# A Minibinder for a Streptomyces DinB Family Protein

A phenylalanine projects from one helix of this DinB family protein from Streptomyces, offering a broad aromatic surface to a partner. Near it lie a tryptophan, a nonpolar patch on the strands and a loop rich in charged residues.

Target sequence: MADDRASLTSFLDYQRATLAMKCQGLTGEQLKQKAIPTSGLTLLGLIRHAASIERSWFRFALGAEDVRSLWPGEVDGTSAEFHVEDADVDEAFGVWREECVRARAVASSFASLDDTVNCGGVTISLRYVLTHMIEEYARHNGHADLLREAIDGAVGE

Starting 67-residue minibinder: MSKEELIEEMRRELKEAAKESSTRESAFKAMYKILFKYFLKLLGKVPMTRLFIYYDEAWELFNKLRQ

Computed backbone of the complex, before any changes:
Amino acid sequence: MADDRASLTSFLDYQRATLAMKCQGLTGEQLKQKAIPTSGLTLLGLIRHAASIERSWFRFALGAEDVRSLWPGEVDGTSAEFHVEDADVDEAFGVWREECVRARAVASSFASLDDTVNCGGVTISLRYVLTHMIEEYARHNGHADLLREAIDGAVGE
Amino acid sequence: MSKEELIEEMRRELKEAAKESSTRESAFKAMYKILFKYFLKLLGKVPMTRLFIYYDEAWELFNKLRQ
């Protein structure tokens, strides 16, 4: 019998590790580089975005914790987290790692993947959130592959 | 309903909750439900962090009204 929870949890951790790996060995300047001319995405922006989605889906949605934005505001219709010119690199990674720790703690408080949070007739399960987080990371790890390749030629496979 | 109309609807509901709630706990419960409802309606169309901007805006209003 397959253990669905172990599978989803390990695949999410794999995705988290993949994003971290794409950032290894780069300078702060490289992490802030808008390496694809048609895009404002940076590797550091993806790290800050990952921290934000960990916090909003686990701590806010599933945990019902009274939390606020990590990087509040927007510029040109996009969240401030993607505007990294003045960002502190060590802070961004530290915040992201801490949000992952807190996210795992929230997830562990659910006895079953099918346990839900009910909010005004809308329900969301732990299964849905784990699946959505895997989707989020997979999409952005694809972006990270291309960014890393553009920065230093590392293959994004 | 358009993406922009849904955002304005959410924003209006959040501000109303901020005005009507007397405690931080009651404000949070109301705003959590509102934000959660619109998360699902706007999934795949608007980033979560953009929706949180309006959540933060409502909290600023709540705090201002309680000063």

The binder's second and third helices met this site. Its Phe28, Tyr32, Leu35, Phe52 and Tyr55 surrounded the target's Phe60, while its Arg24 and Arg50 paired with the target's Asp66 and Glu74, respectively.

All structures and changes in binding described here were computed, and none was measured. Mutations were made only in the binder, and each mutant was compared with its parent, the best design up to that point.

## Asn63Glu

Asn63Glu was computed to be neutral. Asn63, on the third helix, had no lasting contact with the target, whereas glutamate formed a salt bridge to the target's Arg68. An exposed ion pair often gains little over the hydration it replaces, which may apply here. The parent was retained.

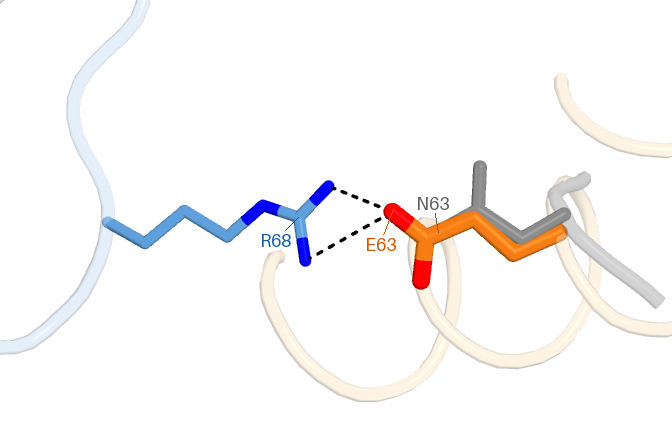
Asn63Glu beside the target's Arg68, with the old side chain in gray, the new one in orange and target residues in blue. Throughout, dashed lines are the polar contacts of just the one model drawn; the description keeps to bonds found in a majority of the models.

## Tyr32Phe and Arg50Ser

Together, Tyr32Phe and Arg50Ser were computed to be strongly unfavorable. Phenylalanine preserved most of the packing of Tyr32 but, lacking a hydroxyl, lost the hydrogen bond to the backbone of the target's Ala61. Serine gave up the salt bridge from Arg50 to the target's Glu74. Either polar loss could have contributed, and the mutant was discarded.

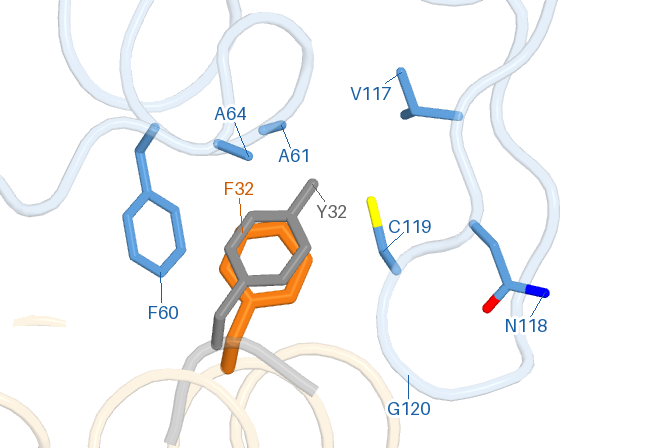
Tyr32Phe near the target's Phe60, Ala61, Ala64 and Cys119.

## Met48Leu and Asn63Glu

The pairing of Met48Leu with Asn63Glu was computed to be favorable. Leucine, early in the third helix, lay against the target's Ser56 and Trp57 as methionine had, and Glu63 again paired with the target's Arg68. Since Asn63Glu alone had been neutral, leucine was the likelier source of the gain, perhaps because it covered the same surface with less flexibility. Both mutations entered the parent.

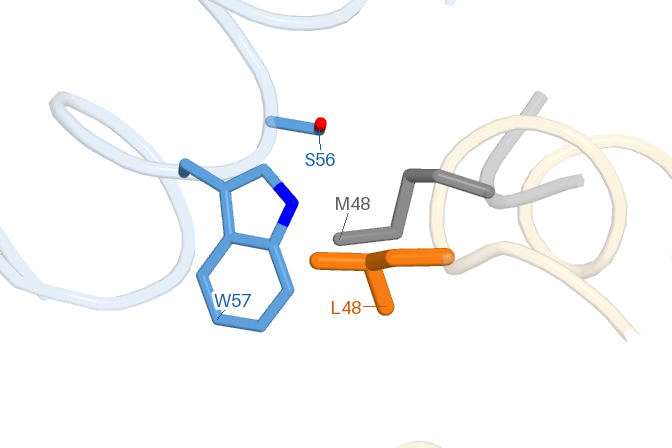
Met48Leu beside the target's Ser56 and Trp57.

## Phe36Ala, Leu48Ser, Arg50Met and Tyr55Val

Combining Phe36Ala, Leu48Ser, Arg50Met and Tyr55Val was computed to be strongly unfavorable, and no reliable complex emerged. In the parent, Phe36 spanned the target's Phe60, Ala61, Cys119 and Ile124, Leu48 met its Trp57, Tyr55 its Phe60, and Arg50 its Glu74. Removing so much nonpolar surface along with a charge probably undermined several regions at once. None was kept.

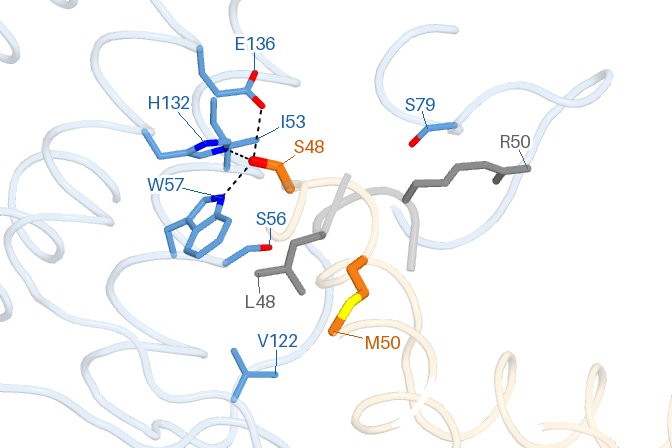
Leu48Ser and Arg50Met, with the target's Ile53, Ser56, Trp57 and Ser79.

## Phe39Tyr

On its own, Phe39Tyr was computed to be strongly unfavorable. Phe39, on the second helix, had rested against the target's Trp57, but the mutant could not be placed with confidence. The only addition was a hydroxyl, suggesting that this position lacked room for it or buried it without a partner. Phenylalanine stayed.

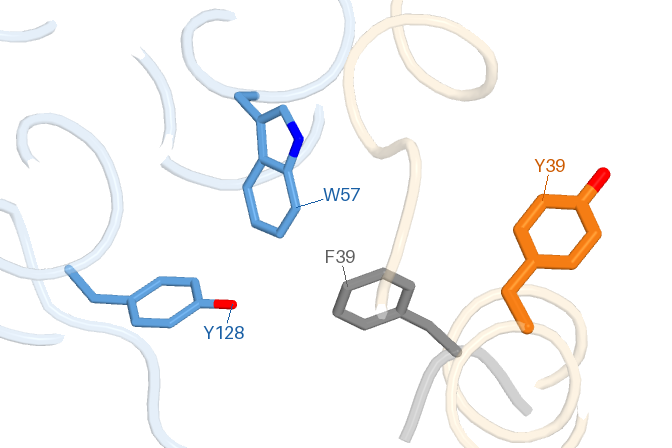
Phe39Tyr laid onto the parent's pose, near the target's Trp57 and Tyr128.

## Phe52Met

Phe52Met was computed to be favorable and was carried forward. The ring on the third helix had touched the target's Ser56, Phe60 and Arg68; methionine kept Ser56 and Phe60 but left Arg68. The contacts alone did not explain the gain, although a slender, flexible chain may have fitted beside Phe60 more easily.

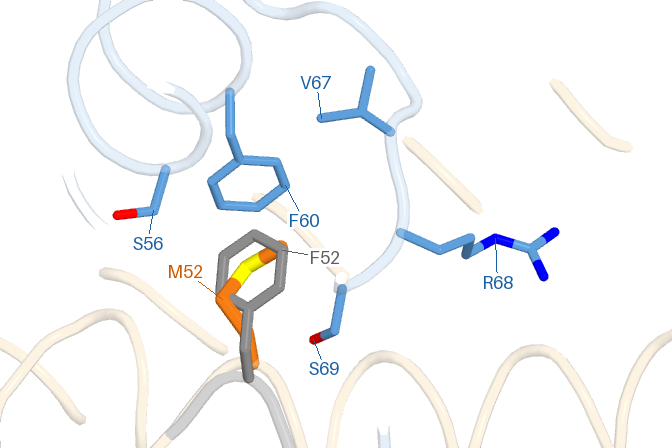
Phe52Met among the target's Ser56, Phe60 and Arg68.

## Phe62Trp

The computed effect of Phe62Trp was negligible. Neither ring engaged the target from this position on the third helix, so the extra bulk apparently had nothing to act on. A hydrogen bond from the binder's Tyr55 to the target's Asp66 disappeared without evident cost. The parent stood.

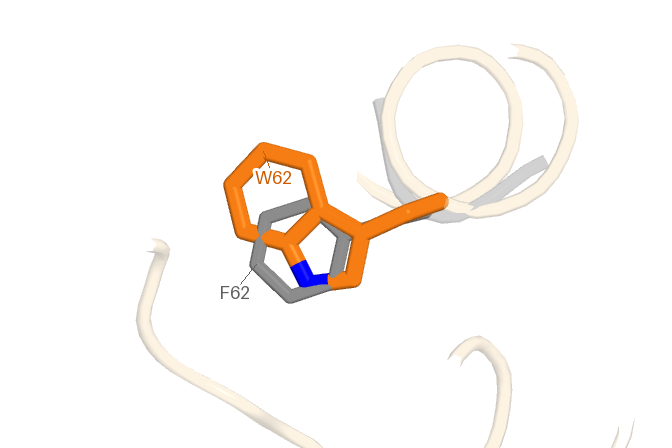
Phe62Trp, with no target residue close enough to be drawn.

## Phe28Asn, Tyr32Thr, Leu35Tyr and Phe39Ile

The mutant bearing Phe28Asn, Tyr32Thr, Leu35Tyr and Phe39Ile was computed to be strongly unfavorable. Asn28 and Thr32 only grazed the target, where the original rings had covered its Phe60 and Ala64 and Tyr32 had bonded to its backbone. Ile39 lost the target's Trp57, although Tyr35 still met its Phe60. Stripping much of the second helix's aromatic face was the likely cause, and the set was dropped.

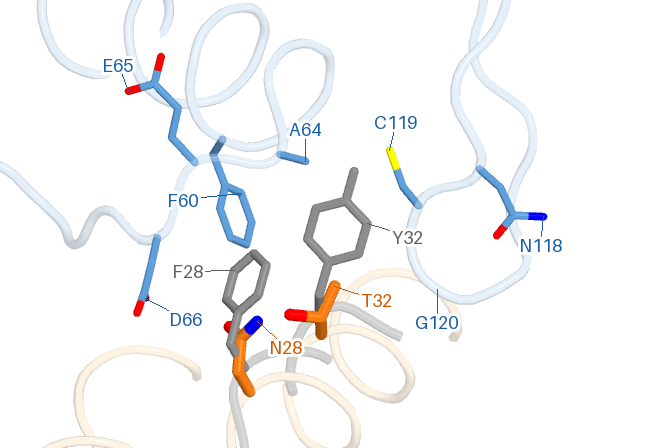
Tyr32Thr and Phe28Asn near the target's Phe60, Ala64, Asp66 and Gly120.

## Arg50His

Arg50His was computed to be neutral. Arginine had formed a salt bridge with the target's Glu74 and a hydrogen bond to the backbone of its Gly77; histidine made only a hydrogen bond to Glu74. A polar link to this loop thus seemed sufficient without a full positive charge. Arginine remained in the parent.

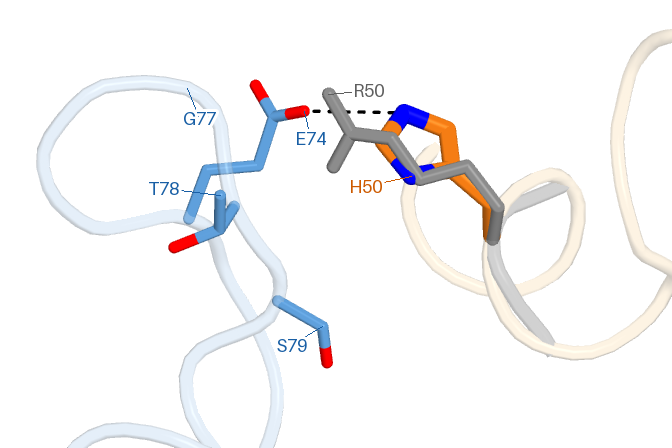
Arg50His beside the target's Glu74 and Gly77.

## Thr49Leu, Met52Trp, Tyr54Asp and Glu63Ser

As a group, Thr49Leu, Met52Trp, Tyr54Asp and Glu63Ser were computed to be strongly unfavorable, leaving the binder's placement uncertain. Thr49 had lain against the target's Ser52 and Ile53, and Met52 against its Ser56 and Phe60, so larger residues may have crowded that helix. Asp54 also put a negative charge near the target's Glu74, and Ser63 could not form the salt bridge to its Arg68. The mutant was set aside.

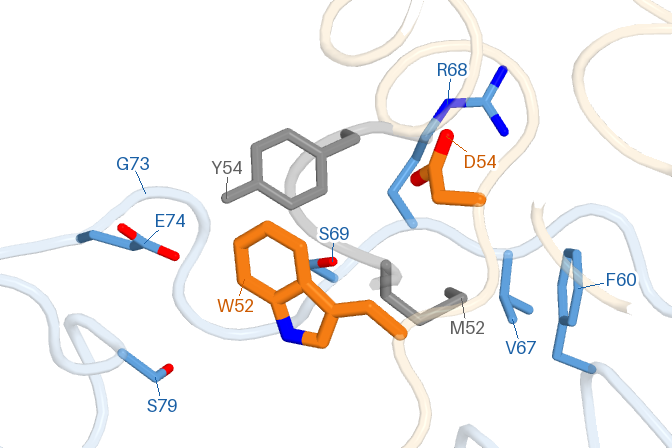
Met52Trp and Tyr54Asp, with the target's Phe60, Arg68 and Glu74.

## Phe28Arg, Lys33Arg, Phe36Ala and Glu63Gly

Phe28Arg, Lys33Arg, Phe36Ala and Glu63Gly were jointly computed to be strongly unfavorable. Arg28 merely brushed the target's Ala64, and Arg33 its Gly120. Ala36 touched Gly120 but abandoned the nonpolar patch that phenylalanine had covered. Gly63 lost the salt bridge to the target's Arg68, and the binder's Tyr32 lost its backbone hydrogen bond. The missing rings plausibly mattered most, though neither was tested alone. The parent was unchanged.

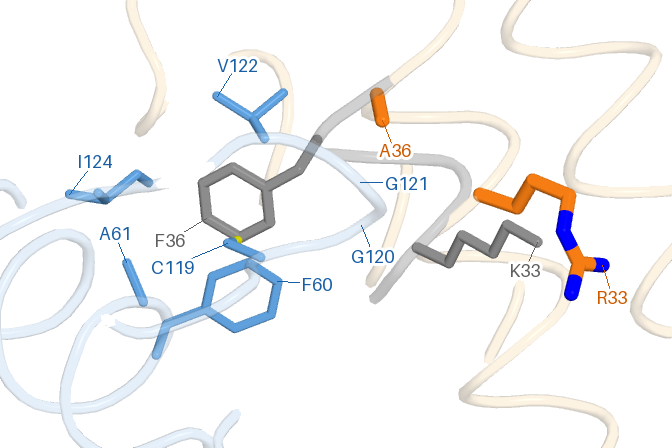
Phe36Ala and Lys33Arg near the target's Phe60, Cys119, Gly120 and Ile124.

## Ser22Thr, Tyr32His, Leu35Phe and Trp59Met

The combination of Ser22Thr, Tyr32His, Leu35Phe and Trp59Met was computed to be favorable. His32 preserved the tyrosine's packing, while the hydrogen bond moved from the backbone of the target's Ala61 to that of its Phe60. Phe35 set a ring against Phe60 in place of leucine. Met59 lay along the target's Arg68 as tryptophan had, and the binder's Asp56 gained a salt bridge and a backbone hydrogen bond to that arginine. Loop residue 22 stayed clear of the target.

A better fit around either Phe60 or Arg68 could explain the gain, so no single mutation earned the credit. All four passed into the parent.

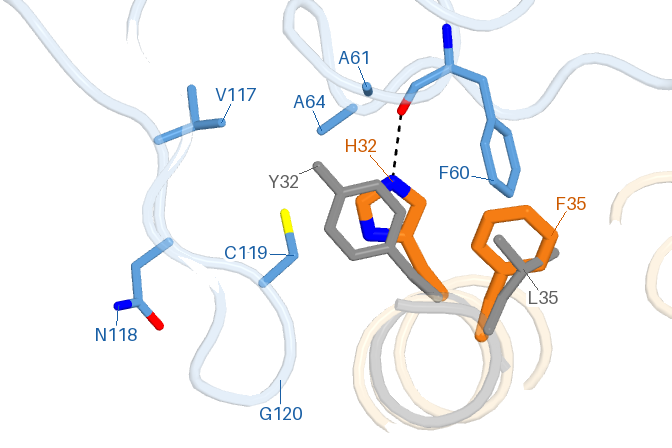
Tyr32His and Leu35Phe near the target's Phe60, Ala61, Ala64 and Cys119.

## Phe35Gln and Phe36Leu

Phe35Gln with Phe36Leu was computed to be unfavorable. Glutamine still touched the target's Phe60, but offered an amide in place of an aromatic face. Leucine retained the target's Ala61 and Ile124 while losing its Phe60 and Cys119. Thinner nonpolar cover around Phe60 probably accounted for the decline, and both phenylalanines were retained.

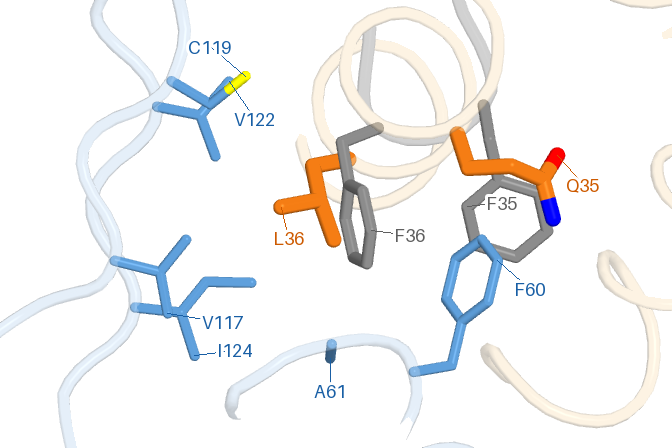
Phe36Leu and Phe35Gln among the target's Phe60, Ala61, Cys119 and Ile124.

## Phe28Tyr, His32Asn, Phe35Val and Tyr55Arg

Introducing Phe28Tyr, His32Asn, Phe35Val and Tyr55Arg was computed to be strongly unfavorable. Tyr28 and Arg55 formed hydrogen bonds to the backbone of the target's Glu65 and Val67, respectively, but both left its Phe60. Asn32 and Val35 stayed on Phe60 with smaller surfaces, and Asn32 lacked the histidine's backbone bond. The binder's Asp56 also lost its salt bridge to the target's Arg68. The new hydrogen bonds apparently could not offset these losses, and the mutant was rejected.

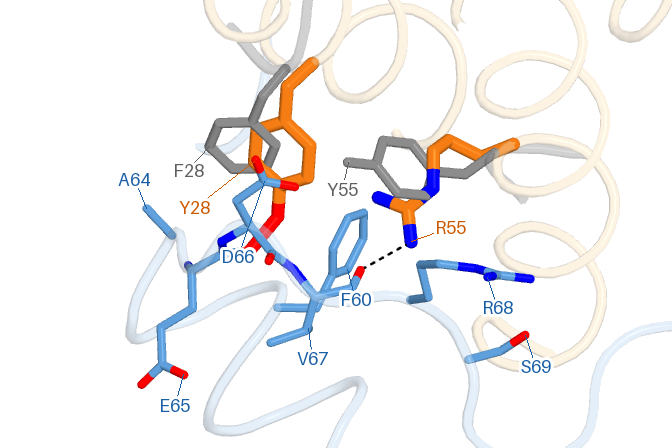
Phe28Tyr and Tyr55Arg near the target's Phe60, Glu65, Asp66, Val67 and Arg68.

## Phe28Trp and Arg50Lys

Phe28Trp and Arg50Lys together were computed to be unfavorable. Lysine reproduced the arginine's bonds to the target's Glu74 and Gly77. Tryptophan kept the target's loop from Ala64 to Asp66 but lost its Phe60, and the binder's His32 lost touch with Ala64. This pointed to a poor fit of the larger ring, without proving it. Neither was adopted.

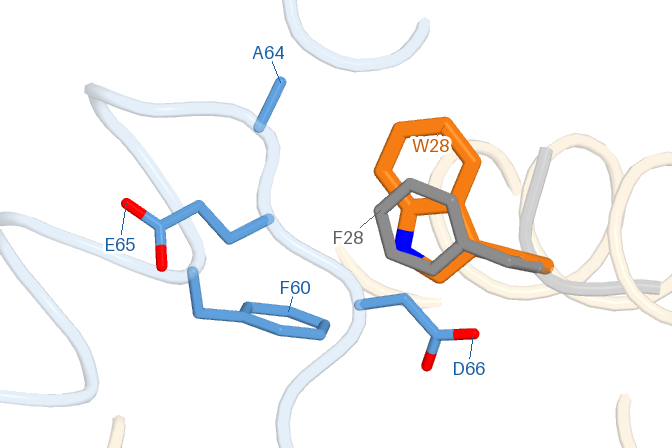
Phe28Trp beside the target's Phe60, Ala64, Glu65 and Asp66.

## Met59His

Met59His was computed to leave binding essentially unchanged. Histidine lay against the target's Arg68 as methionine had. Some neighboring interactions lapsed, including the salt bridge from the binder's Arg24 to the target's Asp66, suggesting that this charged edge could rearrange cheaply. Methionine was kept.

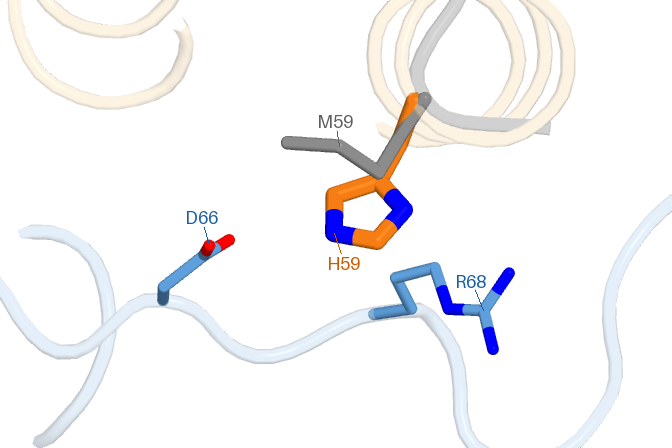
Met59His near the target's Asp66 and Arg68.

## Phe28His and Arg50Tyr

The double mutant with Phe28His and Arg50Tyr was computed to be neutral. His28 left the target's Phe60 but formed a hydrogen bond to the backbone of its Ala64. Tyr50 replaced the salt bridge to the target's Glu74 with a hydrogen bond and packing. Each may have compensated locally, or their effects may have canceled. The parent was retained.

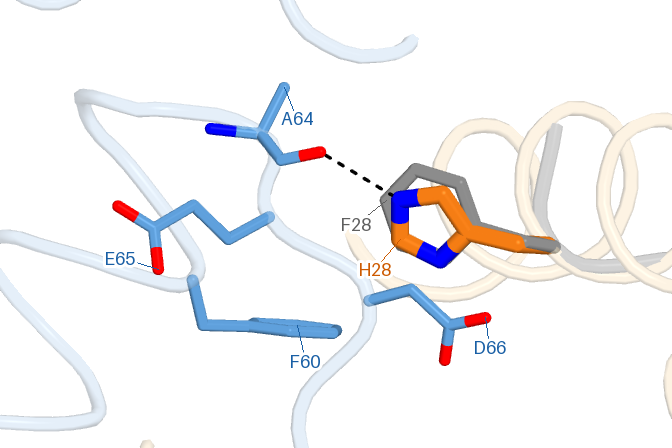
Phe28His beside the target's Phe60, Ala64, Glu65 and Asp66.

## Arg24His, Phe35Pro, Tyr55Ile and Glu60Ala

Arg24His, Phe35Pro, Tyr55Ile and Glu60Ala were collectively computed to be strongly unfavorable, with no dependable binding arrangement. In the parent, Phe35 and Tyr55 had flanked the target's Phe60 and Arg24 had paired with its Asp66, while the binder's Glu60 made only a glancing contact. Besides the loss of both rings, proline may have distorted the second helix. The mutant was discarded.

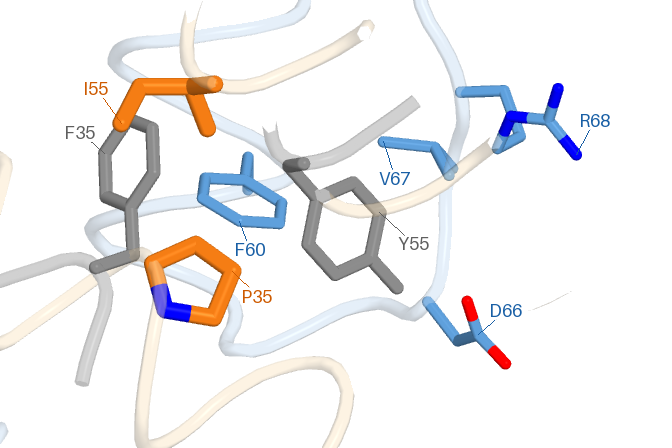
Tyr55Ile and Phe35Pro laid onto the parent's pose, near the target's Phe60, Asp66 and Arg68.

## What the target favored

The best design carried Ser22Thr, Tyr32His, Leu35Phe, Met48Leu, Phe52Met, Trp59Met and Asn63Glu. It was computed to be far more favorable than the starting binder, and its interface was predicted with confidence.

Final sequence: MSKEELIEEMRRELKEAAKESTTRESAFKAMHKIFFKYFLKLLGKVPLTRLMIYYDEAMELFEKLRQ

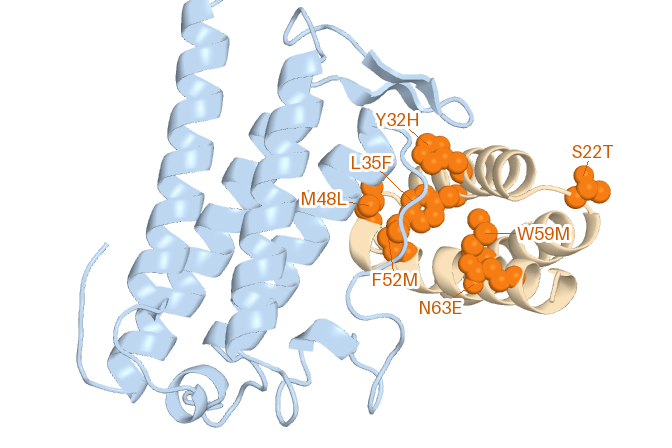
The final complex, with the target in pale blue, the binder in pale orange and side chains that differ from the start as orange spheres.

The predictions favored enclosing the target's Phe60 with rings at binder positions 28, 35, 36 and 55 and a flexible methionine at 52. Position 32 appeared to suit a ring that could also donate a hydrogen bond to the target's backbone. Phe36 extended the cover to the strands, while Leu48 and Phe39 served the target's Trp57. Most of these preferences were inferred from combined mutations.

The charged rim was more permissive. The binder's Asp56, Met59 and Glu63 met the target's Arg68, but position 59 also accepted histidine, and the salt bridge from 63 brought no computed gain alone. Position 50 tolerated several long or ring-bearing hydrogen-bond donors toward the target's Glu74.

The predictions argued against a hydroxyl on the ring at 39 and, less directly, against tryptophan at 28 or 52 and proline within the second helix. Above all, they disfavored replacing several of the rings around the target's Phe60 with small or polar side chains.